Designing a minibinder against a bacterial cyclic nucleotide-binding domain protein

The target is a bacterial protein containing a cyclic nucleotide-binding domain, and the sequence used here may be just one domain of it.

Target sequence: MDRIVGIKNSYMADGLSDDQIAAIAGISEVITATDMQTIVNETEEANDIFIILDGKVRVTTIHGDPIARLQKGALVGEIALFGESERSATVISDGDSQLIRISANKLNQLMNEQPQIGLQILRNIGRTLCQRLRSSNVQLEAVLGVL

The binder is a 75-residue minibinder that meets the target with two helices.

Starting binder sequence: MSFKDVLKKLSELLEERDRAMYLLENGKIERSEAKEKAKEIIKENNEAIEIAEDFLEDYEEKEEKKKKKKKKKKQ

Computed backbone of the complex, before any changes:
């Protein structure tokens, strides 16, 4: 099942059992996006989380400036899990893509009902976000050295 | 402060940094402003990372103890 493999390959599912991954797949759906299709609009409330199954997406600012590209296995929109949040960037398909869409409300409900899933998911996200911030600091320090 | 609150802060910092880096790389802010912005972001990142890693370290300690108990039970 494409959903099972896609969730299993994401950093969100690291350390989850096959039954736990199937529970997440059960509240998810596969969507497709064509080139230039908007997946996440920066002005909207954060309601869904996405995992890229195939293809690439671009992340742009509210001014339309491209700031990142993400590909297969990446998690998009995870801020939706952390409470009421606005989207701060637009996510657009770069070529044709397939994604898994997961309602943040349904995922939070699952995580509350099965706390072991919730704890592992939040640990996985936390580790990844810390790694990204440390990488960010290295890039910023290089900028400070040039300036 | 809950772990979810910390994760939300981490996510917000990454988005702020991505925007700042883009503006800097494309010459849309002055050099002195860029330097001060980068220093502020690094400070905020380090503070948030420290808090988040304390939460993660506590979880990892608990999981290691559970794994050791399971191994002893199987013997």
């Amino acid at each position: 099942m494409d959903r099972i493999v896609g969730i299993k390959n994401s950093y969100m599912a690291d350390g989850l059992s096959d039954d736990q991954i199937a529970a997440i797949a059960g509240i998810s759906e596969v969507i497709t996006a064509t080139d230039m299709q908007t997946i996440v609009n920066e002005t909207e409330e954060a309601n869904d989380i996405f995992i890229i199954l195939d293809g690439k997406v671009r992340v742009t600012t509210i001014h339309g400036d491209p700031i990142a590209r993400l590909q297969k296995g990446a998690l998009v929109g995870e801020i939706a899990l952390f409470g009421e949040s606005e989207r701060s960037a637009t996510v657009i398909s770069d070529g044709d893509s397939q994604l898994i869409r997961i309602s943040a409300n349904k995922l939070n409900q699952l995580m509350n009902e099965q706390p072991q899933i919730g704890l592992q998911i939040l640990r996985n996200i936390g580790r990844t976000l810390c790694q990204r911030l440390r990488s960010s600091n290295v890039q910023l320090e290089a900028v400070l050295g040039v300036l | 402060m809950s772990f979810k609150d910390v994760l939300k802060k981490l996510s917000e910092l990454l988005e702020e940094r991505d925007r700042a880096m883009y503006l800097l790389e494309n010459g849309k802010i002055e050099r002195s402003e860029a330097k001060e912005k980068a220093k502020e972001i690094i400070k905020e990142n380090n503070e948030a990372i420290e808090i988040a890693e304390d939460f993660l370290e506590d979880y990892e300690e608990k999981e290691e103890k559970k794994k050791k108990k399971k191994k002893k039970k199987k013997q």

The site runs along the target's C-terminal helical stretch, from about Leu119 to the end of the chain at Leu147. Beside it lie a short helical segment containing Glu78, Ile79, Leu81 and Phe82, and a loop and strand carrying Asp65, Pro66 and Ile67. The binder's first helix reaches all three parts, while its second follows the C-terminal stretch.

All structures and binding effects described here are computed, and none is measured. Each candidate is made from the working design, the best one so far, and is compared with it. Substitutions always refer to the binder.

1. K4R and S11F, both in the first helix, together give higher predicted affinity. The binder's Lys4 hydrogen-bonds to target Asn108 and rests against Leu122. Arginine keeps these contacts, adds a hydrogen bond to the backbone of target Leu81 and lies against Phe82. At position 11, the small serine only grazes the target, whereas phenylalanine settles among its Glu78, Ile79, Phe82, Ile125 and Leu129. Nearby, binder Leu7 gains target Ile125 and binder Leu14 loses Leu129. Filling a largely hydrophobic hollow and adding a backbone hydrogen bond are both plausible benefits, but their shares cannot be separated. Both substitutions enter the working design.

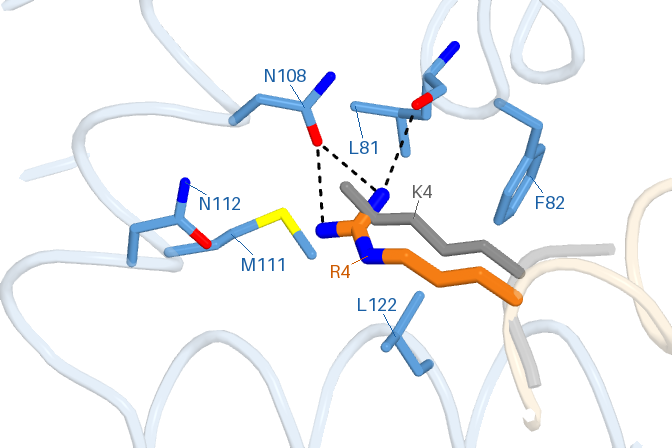
K4R near target Leu81, Phe82, Asn108 and Leu122, with the old side chain in gray, the new one in orange and target residues in blue. Dashes in these pictures mark polar contacts in a single prediction; the text follows the consensus of the predictions, so the two can differ.

2. With M21F in the first helix, predicted affinity is lower. The binder's Met21 packs against target Leu140, and phenylalanine extends that contact to Gln139 and Val143. The added contacts do not explain the loss. A flexible methionine may simply fit this surface more comfortably than a rigid ring. Met21 stays.

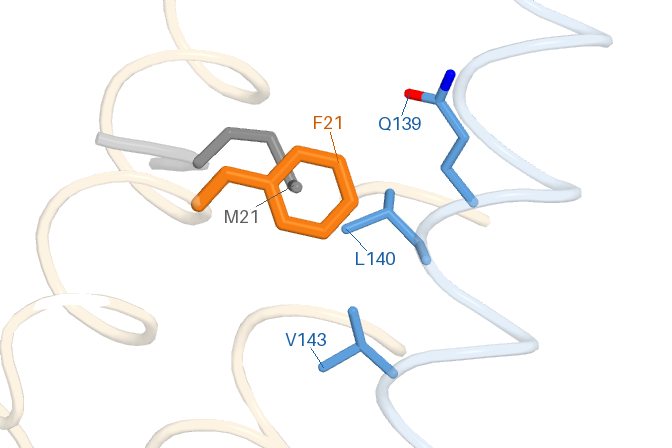
M21F beside target Gln139, Leu140 and Val143.

3. E63A, far along the second helix, leaves predicted affinity about the same. The binder's Glu63 only brushes target Arg123, and alanine is similarly marginal to Leu119 and Arg123. Binder Glu60 comes to rest against Arg123. The glutamate at position 63 forms no salt bridge, so there is probably little to lose by removing it. The working design does not change.

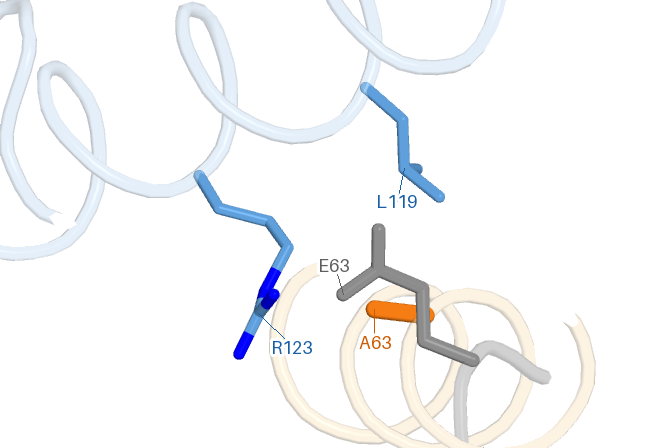
E63A near target Leu119 and Arg123, with the old binder laid onto the new pose.

4. Predicted affinity is essentially unchanged by L56E in the second helix. The binder's Leu56 lies against target Arg123 and Arg127, and glutamate forms salt bridges with them instead. Binder Phe3 also picks up Arg123. Arginine offers both an aliphatic stem and a charged tip, so either kind of partner makes chemical sense. The new ion pairs may only just repay the lost packing and the cost of drawing charges out of water. Leu56 is retained.

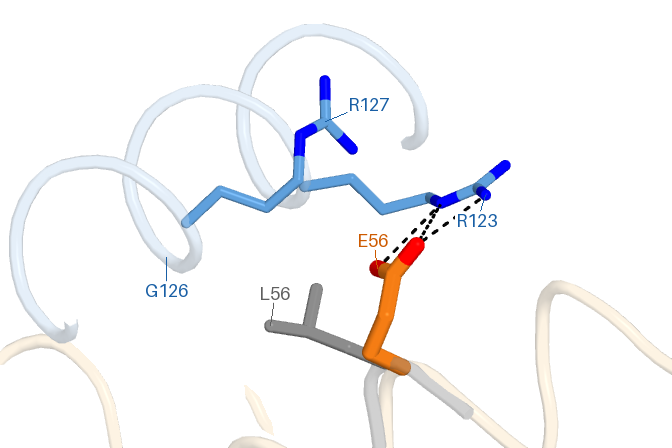
L56E facing target Arg123 and Arg127.

5. A34I, early in the second helix, makes no appreciable difference to predicted affinity. The binder's Ala34 is at the fringe of target Leu147, and the larger isoleucine gets no better hold on it. Elsewhere, binder Met21 gains contact with target Gln139. Extra hydrophobic bulk seems to be of little use where it does not reach the target properly, and the substitution is not kept.

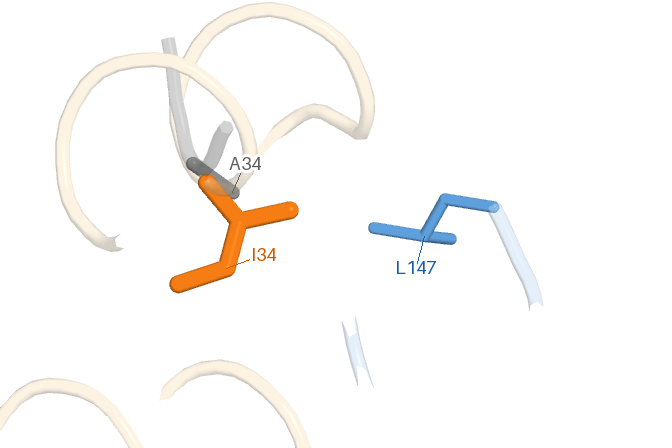
A34I near target Leu147.

6. Combining N46L and E53Q in the second helix lowers predicted affinity. The binder's Asn46 hydrogen-bonds to target Asn137, which leucine cannot do with its side chain and now hardly meets. Binder Glu53 forms a salt bridge with target Arg134, and glutamine reduces this to a hydrogen bond without the opposing charge. Packing also thins elsewhere: binder Phe11 loses target Phe82 and Ile125, and binder Ala38 loses Leu140. Either weakened polar interaction could contribute, as could the poorer packing. Neither substitution is adopted.

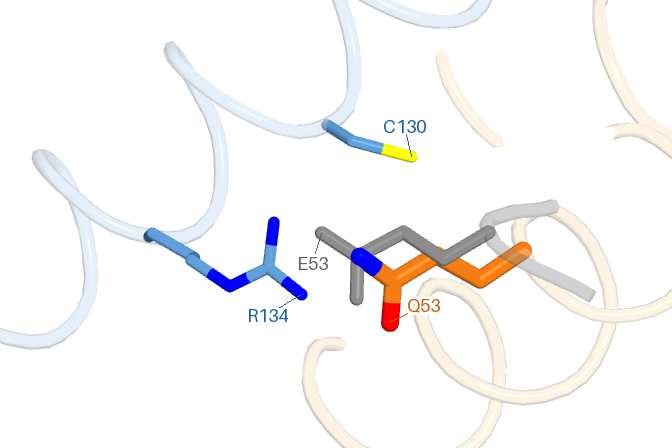
E53Q beside target Cys130 and Arg134.

7. For K8D in the first helix, predicted affinity is lower. The binder's Lys8 lies against target Phe82, a contact that its long aliphatic stem is well suited to make. The short aspartate gives this up and places a negative charge close to target Glu84. Lost packing and charge repulsion are both likely costs, and Lys8 remains.

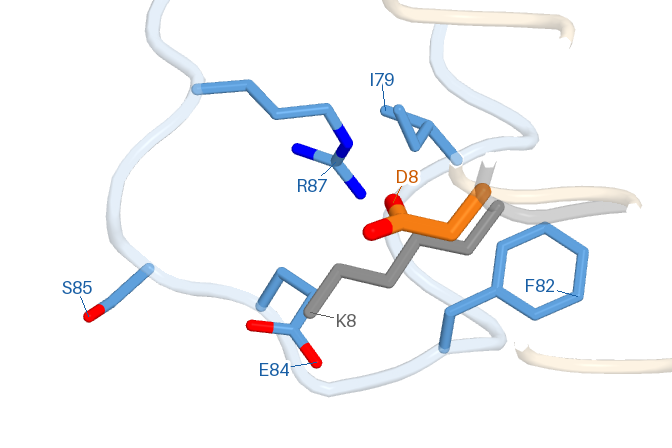
K8D near target Ile79, Phe82 and Glu84.

8. Y59W in the second helix yields a candidate with similar predicted affinity. The binder's Tyr59 packs against target Leu119 and Arg123, and tryptophan has the same partners. Either aromatic ring appears adequate to cover the leucine and the arginine's stem, and the larger one finds nothing further. The working design keeps tyrosine.

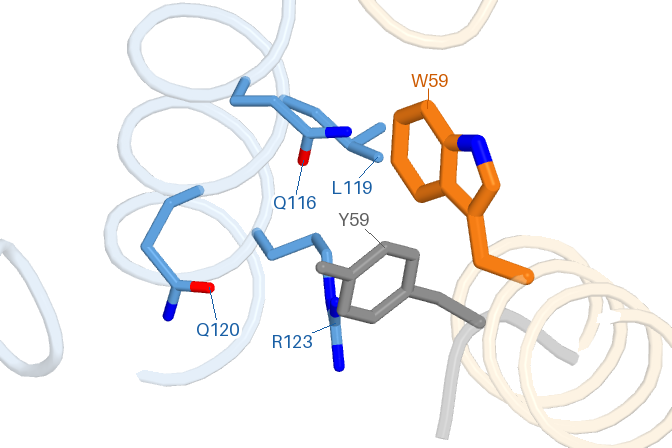
Y59W against target Leu119 and Arg123.

9. I42E, in the second helix, makes predicted affinity much lower. The binder's Ile42 packs against target Asn137 and Leu140. Glutamate still meets Asn137, but loses Leu140 and brings its charge close to target Glu141. The changes spread along the interface, with binder Leu7 and Phe11 losing target Ile125 and binder Ala38 losing Leu144. New contacts from binder Arg19, Arg31 and Glu60 do not make up the difference. The likely problem is that an acid replaces hydrophobic packing right next to another acid. Ile42 stays.

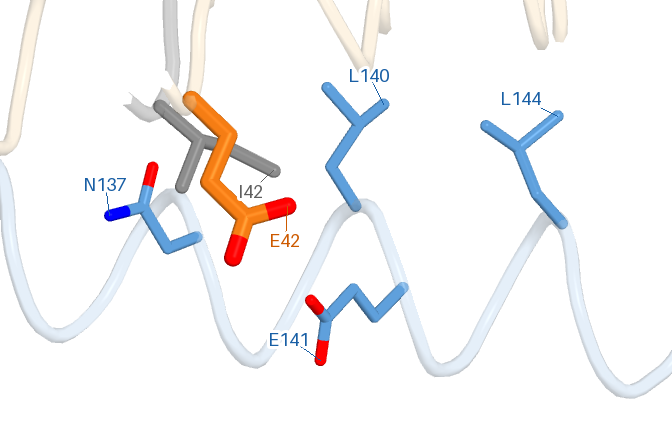
I42E among target Asn137, Leu140 and Glu141.

10. Predicted affinity is lower with R4G in the first helix. Glycine removes the side chain with which binder Arg4 hydrogen-bonds to target Asn108 and the Leu81 backbone and packs against Phe82 and Leu122. Only a faint contact with Phe82 survives, and a new hydrogen bond from binder Asn45 to target Ser136 does not compensate. Glycine also tends to destabilize helices. The result supports a long side chain here, although it does not say whether arginine improves on the original lysine. Arg4 is retained.

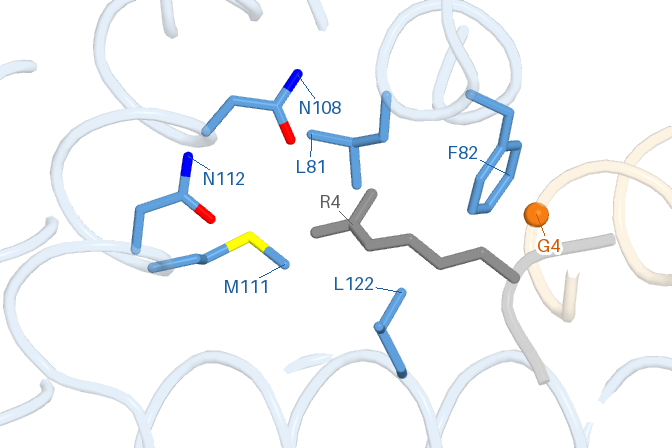
R4G near target Leu81, Phe82, Asn108 and Leu122.

11. F3M in the first helix and A52N in the second together give much lower predicted affinity. Methionine keeps the contact that binder Phe3 makes with target Leu122. The binder's Ala52 just grazes target Cys130, whereas asparagine presses against Gly126 and Cys130. Binder Leu14 and Leu24 gain target Leu129 and Val143, respectively, while binder Leu13 loses Leu133. These contacts do not readily explain so large a drop. A polar amide may be poorly accommodated so close to the target helix, or the aromatic ring at position 3 may matter, but the pair cannot distinguish these possibilities. Both substitutions are discarded.

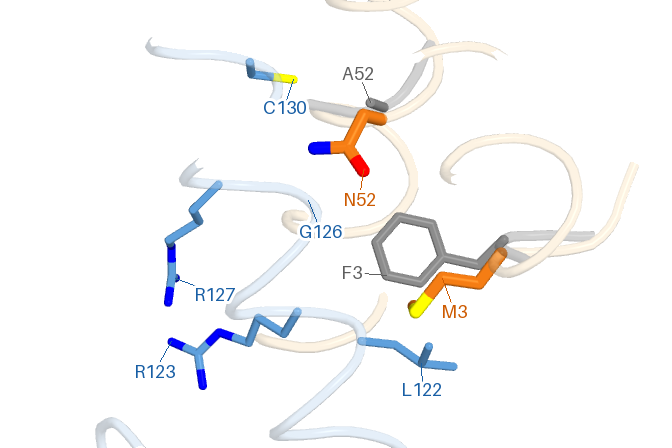
F3M and A52N beside target Leu122, Gly126 and Cys130.

12. With K8E in the first helix and I42E in the second, predicted affinity is much lower. Binder Glu8 scarcely reaches target Phe82, against which the lysine packs. Glu42 again loses target Leu140 and sits near Glu141. Binder Leu24 gains target Val143, and binder Arg31 gains packing and a backbone hydrogen bond at Leu144, without rescuing the candidate. Since I42E alone causes a large drop in candidate 9, it could account for this one, and the effect of K8E remains uncertain. Neither is carried forward.

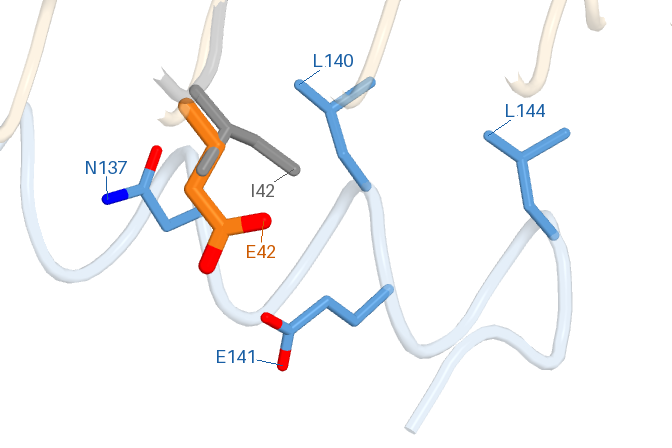
I42E near target Asn137, Leu140 and Glu141.

13. The second-helix pair K35R and E60A lowers predicted affinity. The binder's Lys35 packs against target Leu144 and Leu147, and arginine keeps that packing while adding hydrogen bonds to their backbones. Binder Glu60 has only a slight contact with target Arg123, and alanine has no lasting contact at all. The direct contacts do not account for the decline. Removing an acid near the target's arginines might cost some longer-range attraction, but neither substitution is tested alone. The working design keeps Lys35 and Glu60.

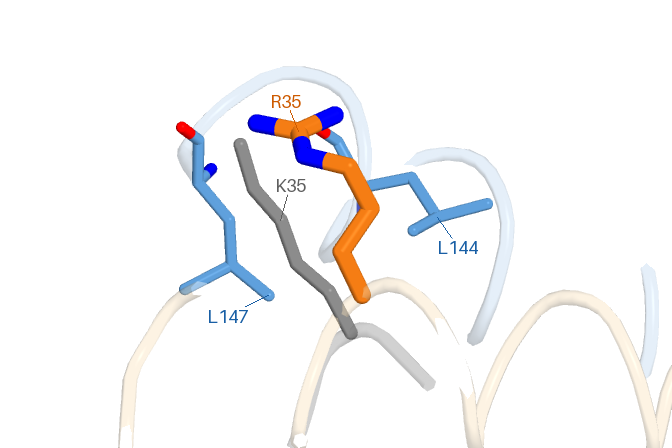
K35R beside target Leu144 and Leu147.

14. With A38L in the second helix, predicted affinity is higher. The binder's Ala38 already contacts target Leu140 and Leu144, and leucine keeps these while also reaching Val143. Binder Leu24 gains target Leu147, although binder Leu13 loses Leu133. Target Leu140, Val143 and Leu144 form a hydrophobic patch on one face of the helix, which leucine probably covers more fully than a methyl group can. Unlike position 34, this position already sits against the target, so added bulk has somewhere to pack. A38L joins K4R and S11F in the working design.

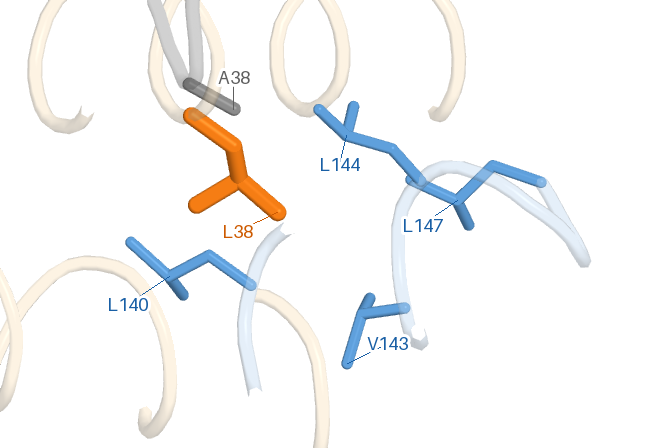
A38L against target Leu140, Val143 and Leu144.

15. D18F and E25R, both in the first helix, leave predicted affinity about level. The binder's Asp18 rests against target Ile67, and phenylalanine does the same without finding another partner. Position 25 makes no persistent target contact as either glutamate or arginine. Binder Leu38 loses its contact with target Leu140. A ring looks a better chemical match for isoleucine than an acid does, but the pair shows no net benefit and is not adopted.

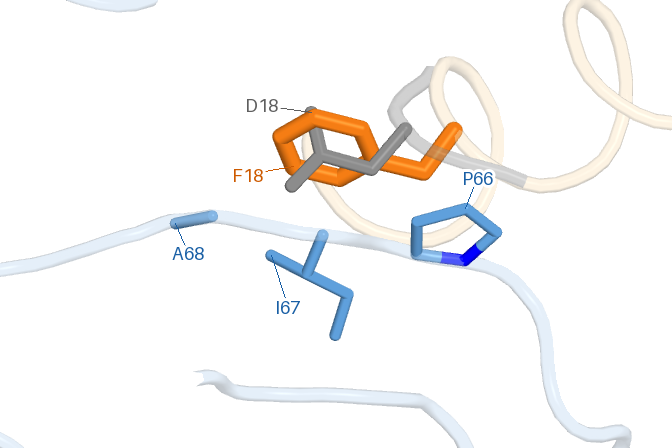
D18F near target Pro66, Ile67 and Ala68.

16. Predicted affinity changes little with L10I and L24Q in the first helix. Isoleucine preserves the packing of binder Leu10 against target Leu129 and Leu133, and glutamine preserves that of binder Leu24 against Leu147. Binder Leu7 trades target Leu122 for Gly126 and Leu129. The first substitution conserves hydrophobic character and the second lies at the edge of the site, which may be why the pair is tolerated. The working design stays as it is.

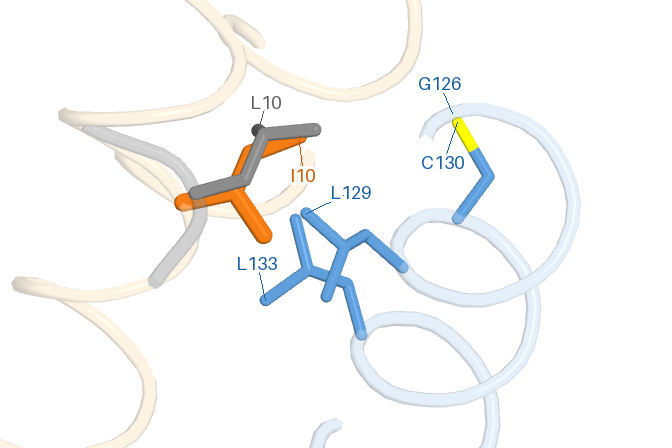
L10I beside target Leu129 and Leu133.

17. D18F on its own gives about the same predicted affinity. As in candidate 15, the binder's phenylalanine simply takes over the aspartate's contact with target Ile67. This makes it unlikely that E25R conceals a gain from the ring in that candidate. Position 18 appears to accept very different side chains, and Asp18 is kept.

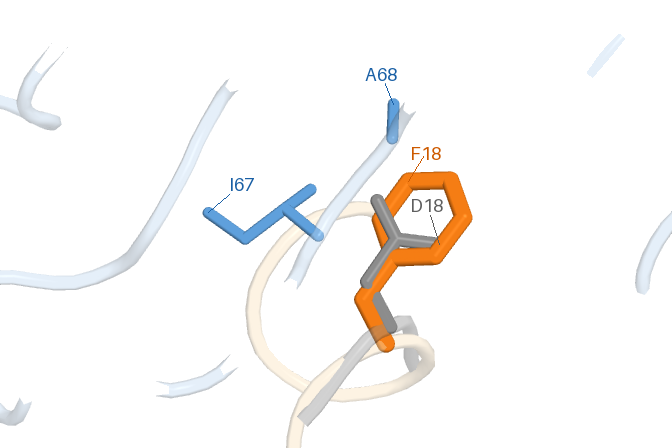
D18F beside target Ile67 and Ala68.

The best design overall is candidate 14, which carries K4R, S11F and A38L. Its predicted affinity is much higher than that of the starting binder, and its interface is modelled with confidence.

Final binder sequence: MSFRDVLKKLFELLEERDRAMYLLENGKIERSEAKEKLKEIIKENNEAIEIAEDFLEDYEEKEEKKKKKKKKKKQ

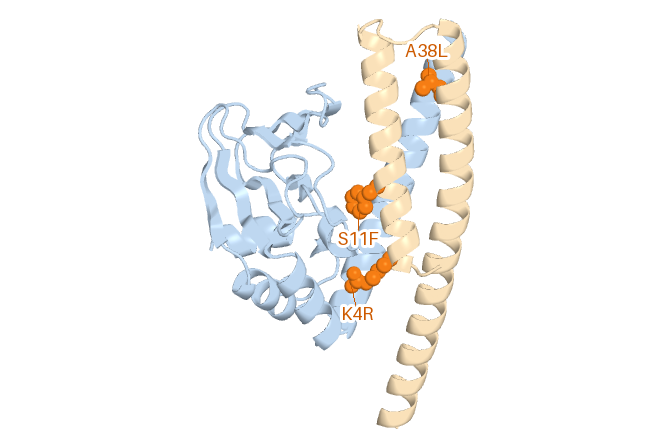
The whole final complex, with the target in pale blue, the binder in pale orange and the side chains that differ from the start as orange spheres.

The predictions favor a binder that fills two hydrophobic regions of this target. Around target Ile79, Phe82, Leu122, Ile125 and Leu129, they favor the combination of binder Phe11 and Arg4, with the arginine also hydrogen-bonding to Asn108 and the Leu81 backbone. Binder Phe3, Leu7 and Lys8 complete this packing. Around target Leu140, Val143 and Leu144, they favor medium-sized nonpolar side chains: leucine at binder position 38, isoleucine at 42 and methionine at 21. Between these regions, binder Leu10, Leu14 and Ile49 cover target Leu133. Binder Asn46 and Glu53 pair with target Asn137 and Arg134, and are best kept given the result of changing them together.

The models argue most strongly against an acid at binder position 42, next to target Glu141, and against combining F3M with A52N. They also disfavor aspartate at position 8 near target Glu84, glycine at 4, phenylalanine at 21, and K35R together with E60A. Binder positions 18, 34, 56, 59 and 63 accept the alternatives tried without a predicted gain. Extra bulk is favored where it fills a hydrophobic gap, and an added contact or salt bridge does not by itself mean higher predicted affinity.